# Redesigning a minibinder against an FMN-dependent NADPH-azoreductase

The target is an FMN-dependent NADPH-azoreductase from the Terrabacteria group, a flavin enzyme that uses NADPH to reduce azo bonds. The binder is a 65-residue helical minibinder. Every structure and every effect on binding described here is computed by a prediction model; none was measured in a laboratory.

Target sequence: MSKKVLVINGSDREGSFNGQLASQLVSELERNGATADILDYSALPLLSQNNEYPNQQVITDIRAQVKAADALLIVSPEYNGSYTARLKNLIDWLSRPTEQGNNEEITVINSKPVAVASVANSTYGKFVRQNLNTLVAYTRMKPMDHEGLGIKIPGAAWGTGQLELEPEQQEKVEAFVKEFIAFIG

Starting binder: MPEPITDEEYRAAVRLLRRLARRDPGVAQGTANAFDDSDGRDAIEGFLEYVRSNPELEERYERLR

The two are predicted to dock like this:
């Protein structure tokens, strides 16, 4: 009865703080008996009506991973008060039917449990988390009734580039993951 | 409510940050991450909090203002 969580990192930069938070969330999920993997969607092209059909293997493989997951955990930096362009592109692809013209298709994200997280600075990623929760609800996913995990970059990380959470932040991560697993059911 | 940083404060912070990043790979990485993970002025406000927690850095920042 192990839950499978697919973690989605909105940042495309290797070593980013949100990538590090995503990895720490994978570890915490595993400590709580779930399995978790970070989705690789680096090969996904920008959605266009010119490339949407026939379905490319990259989106077919991504859809299969989303379908197999019990829940999604979306981790994003805060860009202009919102999520990244590449993350929006992924959600746009996932919201589209696999069969051209089938607007009543039940997509792989329909009713999918989702929680959101961000590490940012003085905003704690509040605005990206709010905008993500709006996006996932609009696209008919099932957002956790929670503001999401918001982490402020700890001061030491400026000197090291490593996201070494302070004890209070680690407690927030632990509580968030327990709440998310309970939400998944 | 904290006042937004001024343009002068912003530029001085960026100058200090660039100087630190040239000599310290950890600061260079922390800088890259912070600007990738938050809006630019928010990232600089976070850097200034780091600076204020370190008296040597705070002294250098004040000389650049």
């Amino acid at each position: 009865m192990s839950k499978k969580v697919l973690v989605i990192n909105g940042s495309d930069r290797e070593g980013s703080f949100n990538g590090q938070l995503a990895s720490q969330l994978v570890s915490e999920l595993e400590r709580n008996g779930a399995t978790a993997d970070i989705l690789d969607y680096s090969a996904l092209p920008l959605l266009s009506q010119n490339n949407e059909y026939p379905n490319q293997q990259v989106i077919t493989d991504i859809r299969a991973q989303v379908k197999a997951a019990d829940a999604l955990l979306i981790v994003s930096p805060e860009y202009n008060g919102s999520y990244t362009a590449r993350l929006k592109n992924l959600i746009d692809w996932l919201s589209r039917p696999t069969e051209q013209g089938n607007n009543e298709e039940i997509t792989v994200i329909n009713s999918k449990p989702v929680a959101v997280a961000s590490v940012a600075n003085s905003t704690y990623g509040k605005f990206v988390r709010q905008n993500l929760n709006t996006l996932v609800a609009y696209t008919r996913m099932k957002p956790m009734d929670h503001e999401g995990l918001g982490i402020k970059i700890p001061g030491a990380a400026w000197g090291t580039g490593q996201l070494e959470l302070e004890p209070e932040q680690q407690e927030k991560v632990e509580a968030f993951v327990k709440e998310f697993i309970a939400f998944i059911g | 409510m904290p006042e937004p940083i001024t343009d002068e404060e912003y530029r001085a912070a960026v100058r200090l940050l660039r100087r630190l990043a040239r000599r310290d790979p950890g600061v260079a990485q922390g800088t890259a991450n912070a600007f990738d993970d938050s809006d630019g002025r928010d990232a600089i406000e976070g850097f200034l909090e780091y600076v204020r927690s370190n008296p040597e850095l705070e002294e250098r920042y004040e000389r650049l203002r």

In the starting model, the binder's second and third helices, and the short loop between them, cover most of the contact surface. On the target, that surface is built from loops around Arg13, Tyr79, Asn121 and Gly161, plus the helix ends carrying Phe17 and Trp158.

Trp158 is the main greasy feature. Binder residues Leu17, Ala34, Ala43, Phe47 and Tyr50 all rest against it. Around it the contacts are more polar. Binder Asp36 forms a salt bridge with target Arg13, and binder Glu49 forms one with target Lys152. The side chain of binder Asp37 hydrogen-bonds to the backbone of target Phe17 and Asn18, while binder Asn33 bonds to Arg13 and to the backbone of Gly15 and Gly161.

Each variant below is compared with the baseline, meaning the best design so far.

## 1. G26A, V27I and G30K

All three changes fall on the binder's second helix, where the old residues make only light contact. Gly26 and Val27 graze the stretch from Trp158 to Gly161, and Gly30 sits near Phe17, Ala157, Trp158 and Gly161.

This variant is expected to be a weaker binder, so the starting design remains the baseline. The model finds no dependable placement for it, which leaves no new contacts to read. A plausible problem is G30K, which puts a long, charged side chain where glycine had none, close to two aromatic residues. The three changes were made together, so this is only an inference.

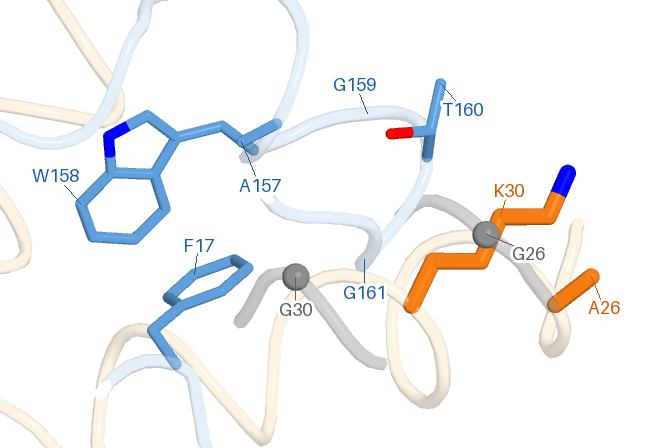
G30K and G26A near target residues Phe17, Ala157, Trp158, Gly159, Thr160 and Gly161, with the old side chains in gray, the new ones in orange and the target in blue. These views use one predicted model apiece and draw its polar contacts as dashes; some don't hold up in repeat predictions, and the text doesn't count them.

## 2. S38T, E45D and R60E

Ser38 lies in the loop between helices two and three, against target Ala120. Glu45, on the third helix, lightly touches Ser122. Arg60, on the last helix, has no lasting contact with the target.

The model expects a stronger binder here, and this variant becomes the baseline. Thr38 still rests on Ala120, and Asp45 now grazes Asn121 instead of Ser122. Elsewhere, binder Val27 gains a backbone-to-backbone hydrogen bond with Gly159 and Thr31 settles against Trp158, while Asp37 loses its backbone link to Glu78. Threonine's extra methyl group may suit the alanine surface, but the contacts do not show which change matters.

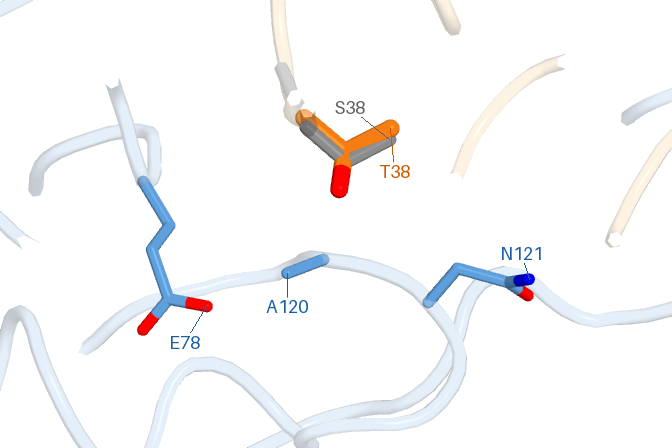
S38T beside target residues Glu78, Ala120 and Asn121.

## 3. A32L and D37E

Both changes are on helix two. Ala32 lightly touches target Arg13. Asp37 is far busier: its side chain hydrogen-bonds to Asn18 and to the backbone of Phe17 and Asn18, and it also lies against Pro77.

Predicted binding is weaker, and the baseline stays. Yet Glu37 keeps all of those contacts and regains the backbone link to Glu78, while Leu32 rests more fully on Arg13. The one recorded loss is Thr31's contact with Trp158. The contacts do not account for the result.

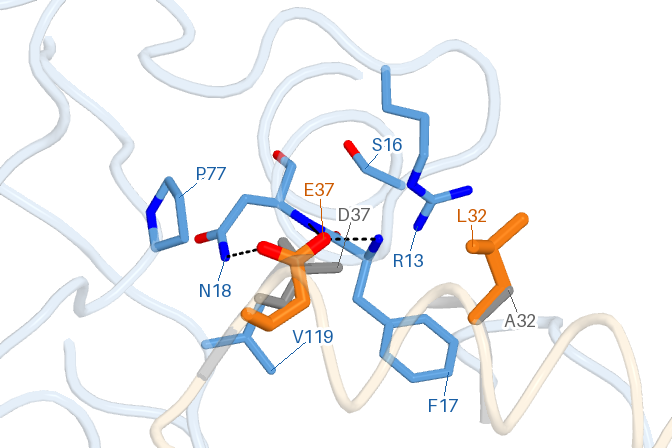
D37E and A32L with target residues Arg13, Ser16, Phe17, Asn18, Pro77 and Val119.

## 4. A32E, D36N and Y50K

Ala32 again starts with a light touch on Arg13. Asp36 forms a salt bridge with Arg13 and hydrogen-bonds to Tyr79, through its backbone as well. Tyr50, on helix three, lies against Trp158 and Gly159.

The variant is expected to bind less strongly than the baseline, which is kept. Glu32 forms its own salt bridge with Arg13, so the charge pairing moves rather than disappears. Asn36 keeps its backbone bond to Tyr79 but loses the other one. Lys50 only grazes Gly155 and Trp158. Trading an aromatic ring for a charged chain beside tryptophan is a likely cost, though no variant tests Y50K alone.

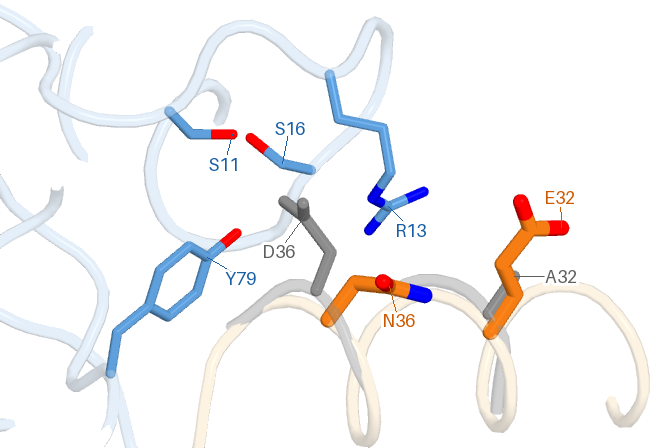
D36N and A32E around target residues Ser11, Arg13, Ser16 and Tyr79.

## 5. D37L and E49D

Asp37 still makes its hydrogen bonds to Phe17 and Asn18. Glu49, on helix three, holds a salt bridge with target Lys152.

This too is predicted to be a weaker binder, and the baseline is unchanged. Asp49 preserves the salt bridge. Leu37, by contrast, leaves Phe17, Asn18 and Pro77 and lies against Ala120 and Asn121. Binder Asp39 also loses its bond to the backbone of Asn80. Because the salt bridge survives, suspicion falls on D37L: leucine's side chain cannot replace aspartate's hydrogen bonds.

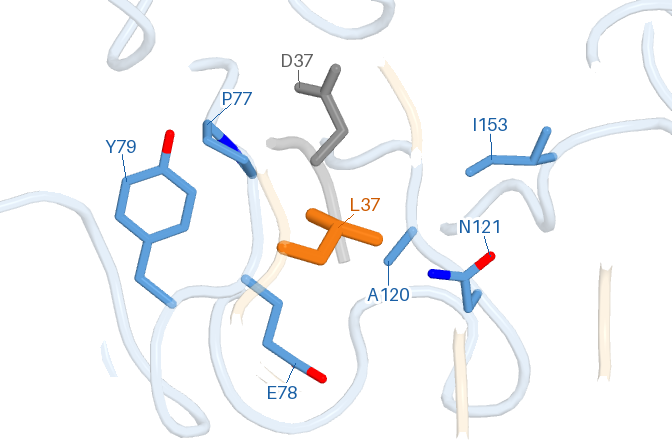
D37L, with the old binder laid onto the new pose, near target residues Pro77, Glu78, Tyr79, Ala120, Asn121 and Ile153.

## 6. A34L and E49N

Ala34 sits on helix two against Trp158. Glu49 again pairs with Lys152.

The prediction is a much weaker binder, and the baseline stands. The model no longer settles on a reliable arrangement, so the new side chains have no contacts to compare. Leucine may be too bulky for the space beside Trp158, and asparagine lacks the negative charge that pairs with Lys152. The two effects cannot be separated here.

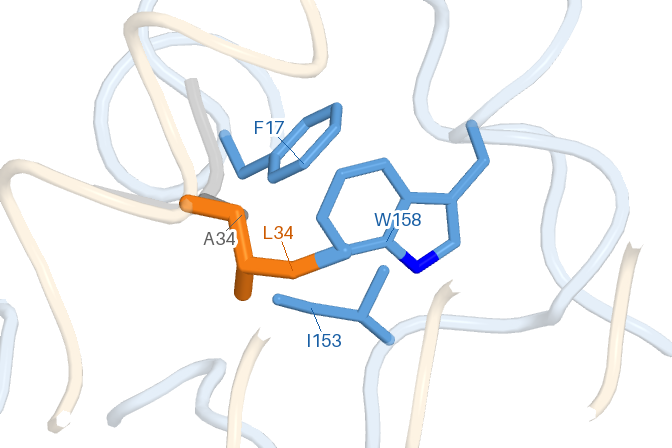
A34L facing target residues Phe17, Ile153 and Trp158.

## 7. D45S and F47K

Both changes are on helix three. Asp45 lightly touches Asn121, and Phe47 lies against Trp158.

Expected binding drops sharply, so the baseline carries on. Once more the binder has no trustworthy placement. F47K is the likelier culprit, since it swaps an aromatic residue facing tryptophan for a charged one, whereas Asp45 had little contact to lose.

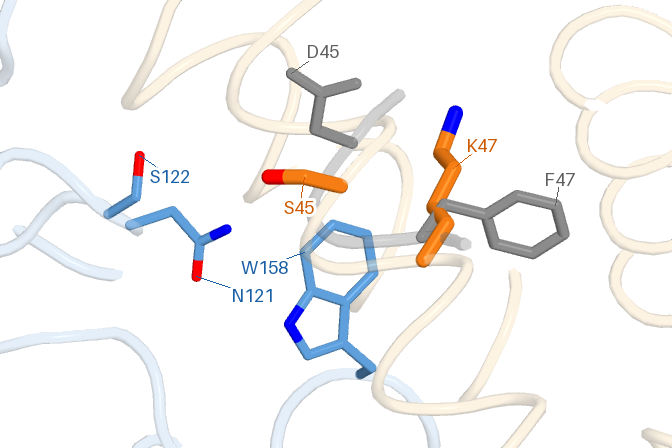
F47K and D45S with target residues Asn121, Ser122 and Trp158.

## 8. V27I and A34G

Val27 has a backbone-to-backbone hydrogen bond with Gly159. Ala34 rests on Trp158.

This variant is expected to be a stronger binder than the baseline and replaces it. Ile27 keeps the backbone bond and adds side-chain contact with Gly159. Gly34 only brushes Phe17, Ile153 and Trp158. Binder Asp42 gains a hydrogen bond to Asn121, although Thr31 loses Trp158 and Asp36 now sits near the like-charged Asp12. Isoleucine's larger hydrophobic surface and glycine's small size may both help, but they were changed together.

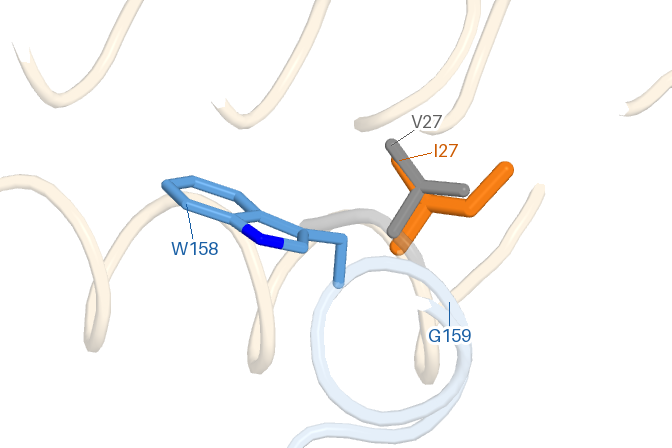
V27I beside target residues Trp158 and Gly159.

## 9. I27V, A43M and E49T

Ile27 carries the contacts with Gly159 just described. Ala43, on helix three, grazes Trp158, and Glu49 keeps its salt bridge with Lys152.

The model predicts a much weaker binder, and the baseline holds. Val27 retains both the backbone bond and the contact with Gly159, and Met43 gains a fuller contact with Trp158. Thr49, however, has no lasting contact with the target. Thr38 also loses Ala120, and Asp39 loses its bond to the backbone of Asn80. The missing charge pair with Lys152 is the most readable loss, though not an isolated one.

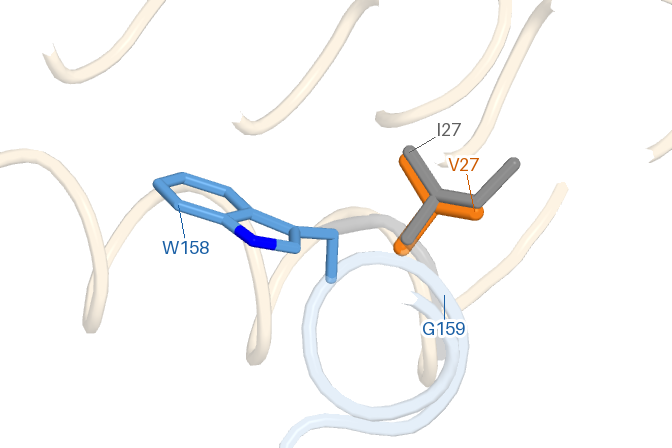
I27V near target residues Trp158 and Gly159.

## 10. T31V, D36H and G40P

Thr31 lightly touches Trp158. Asp36 hydrogen-bonds to Ser11 and Tyr79 and lies against Arg13, but is close to the negative charge of Asp12. Gly40, at the start of helix three, makes no steady contact.

Predicted binding improves, and this variant is the new baseline. His36 keeps the bonds to Ser11 and Tyr79 and the contact with Arg13. Val31 still touches Trp158 lightly, and Pro40 remains clear of the target. Asp37 regains its backbone link to Glu78. Removing a negative charge from beside Asp12 is a reasonable explanation, but the other two changes may contribute.

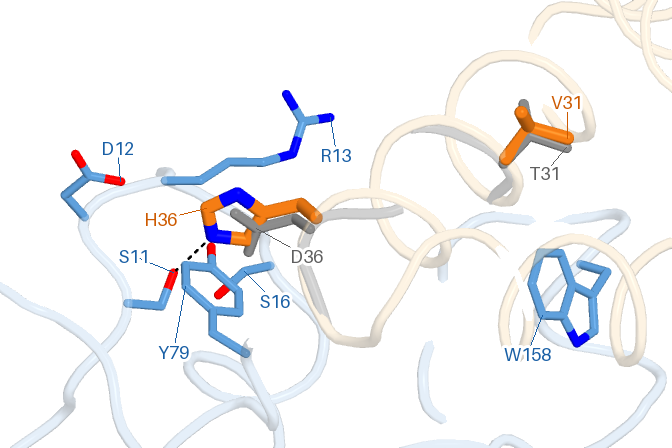
D36H and T31V among target residues Ser11, Asp12, Arg13, Ser16, Tyr79 and Trp158.

## 11. N33R and D39E

Asn33, on helix two, hydrogen-bonds to Arg13 and to the backbone of Gly15 and Gly161, and lies against Phe17. Asp39, in the loop, bonds to the backbone of Asn80 and Gly81, shares a backbone-to-backbone bond with Glu78 and touches Tyr79.

The variant is expected to be a weaker binder; the baseline remains. Arg33 keeps its bonds to the two glycines but loses the one to Arg13, whose positive charge it shares. Glu39 retains only the bond to the backbone of Asn80. A new hydrogen bond between binder Gln29 and target Gln162 does not rescue the prediction. Like charges at Arg13 may contribute, alongside the thinner contacts at position 39.

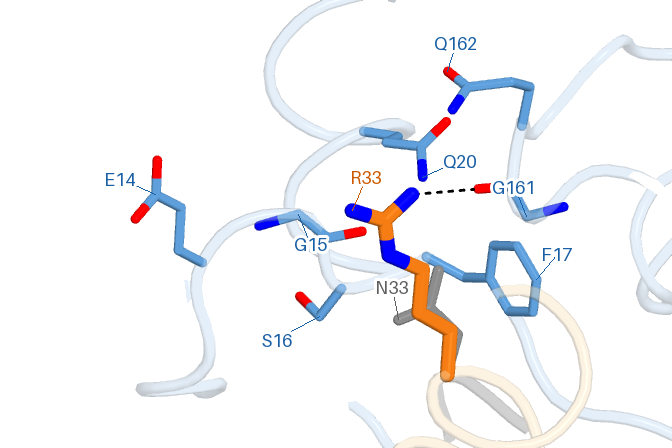
N33R with target residues Glu14, Gly15, Ser16, Phe17, Gln20, Gly161 and Gln162.

## 12. V31P and A32R

These neighbors sit within helix two. Val31 grazes Trp158, and Ala32 grazes Arg13.

A much weaker binder is predicted, leaving the baseline in place. Both new residues touch the same target residues as lightly as before. The damage appears at binder Ile27, which loses its backbone bond and its side-chain contact with Gly159. Proline commonly disrupts helices, so V31P may disturb the positions before it, although A32R also brings a positive charge near Arg13.

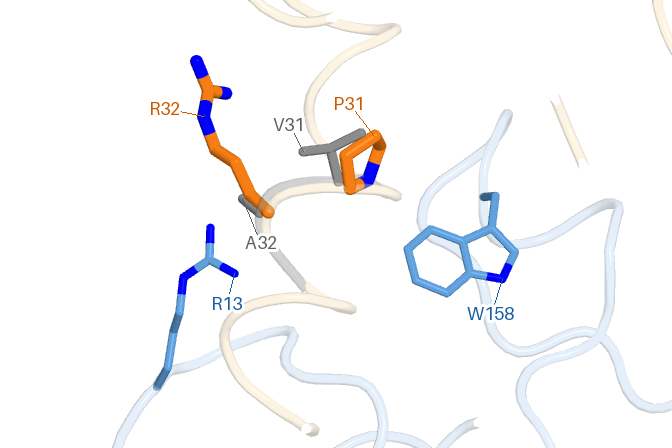
A32R and V31P beside target residues Arg13 and Trp158.

## 13. M1S and L17A

Met1 is at the loose start of the chain, away from the target. Leu17, on helix one, touches Trp158 in the starting design but has no steady target contact in the current baseline.

This variant is expected to be a stronger binder and becomes the baseline. Neither Ser1 nor Ala17 has a lasting contact with the target, and no other contact change is recorded. The interface offers no explanation for the gain.

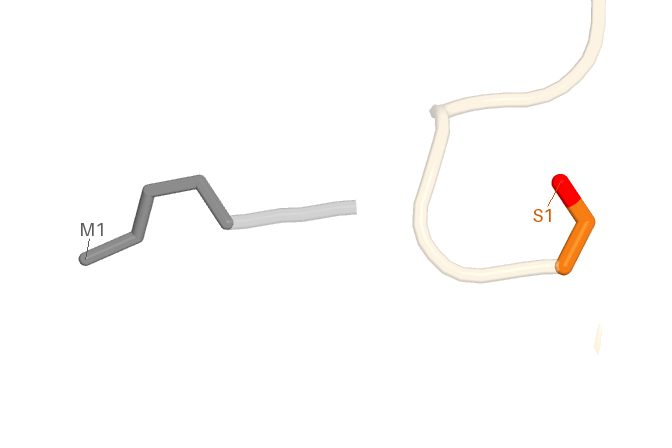
M1S, with the old binder laid onto the new pose and no target residue close enough to be drawn.

## 14. G34Y and D37K

Gly34 lightly touches Phe17, Ile153 and Trp158. Asp37 hydrogen-bonds to Asn18, to the backbone of Phe17 and Asn18, and to the backbone of Glu78 through its own backbone.

Predicted binding is far weaker, and the baseline is retained. The model gives no dependable placement. Tyrosine is a large side chain to fit where glycine sat, and lysine reverses the charge at position 37. Either could be responsible.

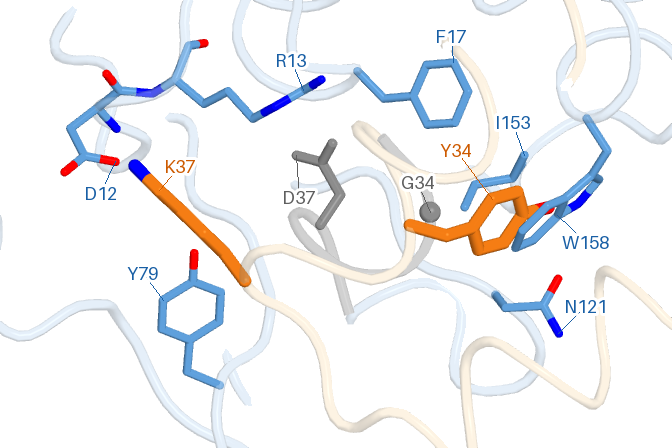
D37K and G34Y, with the variant laid onto the earlier design's pose, near target residues Asp12, Arg13, Phe17, Tyr79, Asn121, Ile153 and Trp158.

## 15. H36Q and F47I

His36 bonds to Ser11 and Tyr79 and lies against Arg13. Phe47 faces Trp158.

The model expects weaker binding than the baseline, which stays. Gln36 bonds to Arg13 and keeps its backbone bond to Tyr79, but loses Ser11 and the second bond to Tyr79. Ile47 still rests on Trp158, without an aromatic ring. Binder Asp39 also loses Tyr79, and Asp42 loses a bond to Asn121. The lost polar contacts around position 36 are a likely factor, but F47I may matter too.

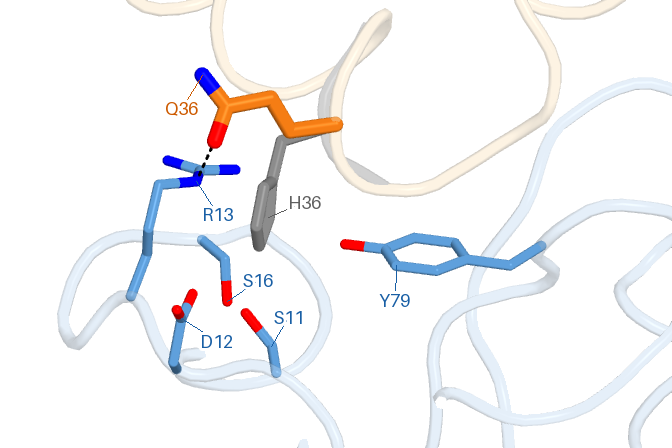
H36Q with target residues Ser11, Asp12, Arg13, Ser16 and Tyr79.

## 16. Q29R and N54H

Gln29, on helix two, lies against Gly161. Asn54 is in a loop without steady target contact.

This variant is expected to be a stronger binder, and it becomes the baseline. Arg29's side chain hydrogen-bonds to the backbone of Thr160, while His54 still has no lasting contact. Asp42 gives up a bond to Asn121. Arginine's longer, polar side chain offers a plausible reason for the gain, though N54H came with it.

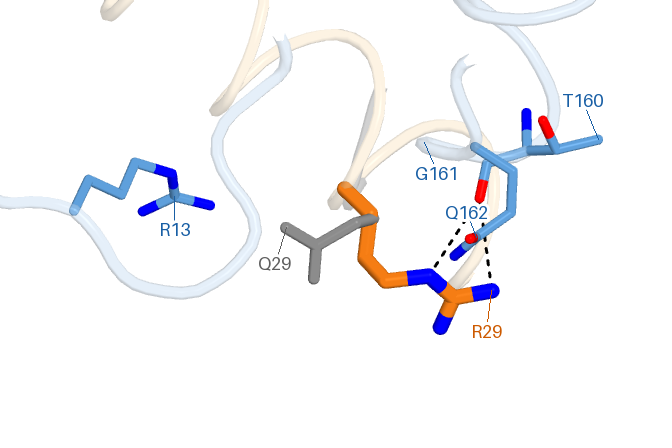
Q29R near target residues Arg13, Thr160, Gly161 and Gln162.

## The final design

The last variant is the overall best, and it is predicted to be a much stronger binder than the starting design.

Final binder: SPEPITDEEYRAAVRLARRLARRDPGIARGVANGFHDTDPRDAIDGFLEYVRSHPELEEEYERLR

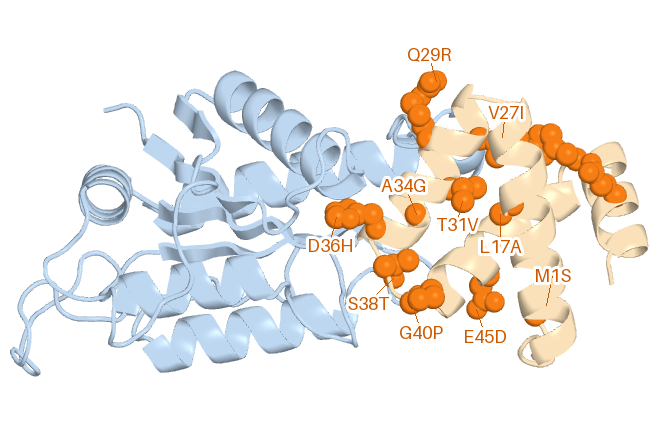
The whole final complex, with the target in pale blue, the binder in pale orange and the side chains that differ from the start as orange spheres.

## What this target wants from a binder

The predictions favor a polar helix two. Asp37 is its anchor: leucine and lysine both appear in weaker variants, and even glutamate, which keeps the contacts, comes in one. Asn33 suits the Arg13 and Gly161 region better than arginine appears to. At position 36, histidine is in the best design, while asparagine and glutamine appear in weaker ones. Arg29 adds a promising bond to Thr160.

Beside Trp158, size matters. Position 34 favors glycine or alanine, and both larger residues tried there go with much weaker predictions. Helix three should offer aromatic residues, Phe47 and Tyr50; lysine looks like a poor choice at either. Position 27 favors a branched hydrophobic residue next to Gly159.

Position 49 needs a negative charge for Lys152. Aspartate preserves that pairing, whereas the uncharged replacements come with much weaker predictions. Asp42, never changed, holds Asn121 and Ser122, while Asp39 and Thr38 support the loop.

The things to avoid are bulk at position 34, proline within helix two, and added positive charge near Arg13. Position 32 is best left as alanine, since all three replacements appear in weaker variants. Most changes were tested in company, so these are preferences to test, not rules.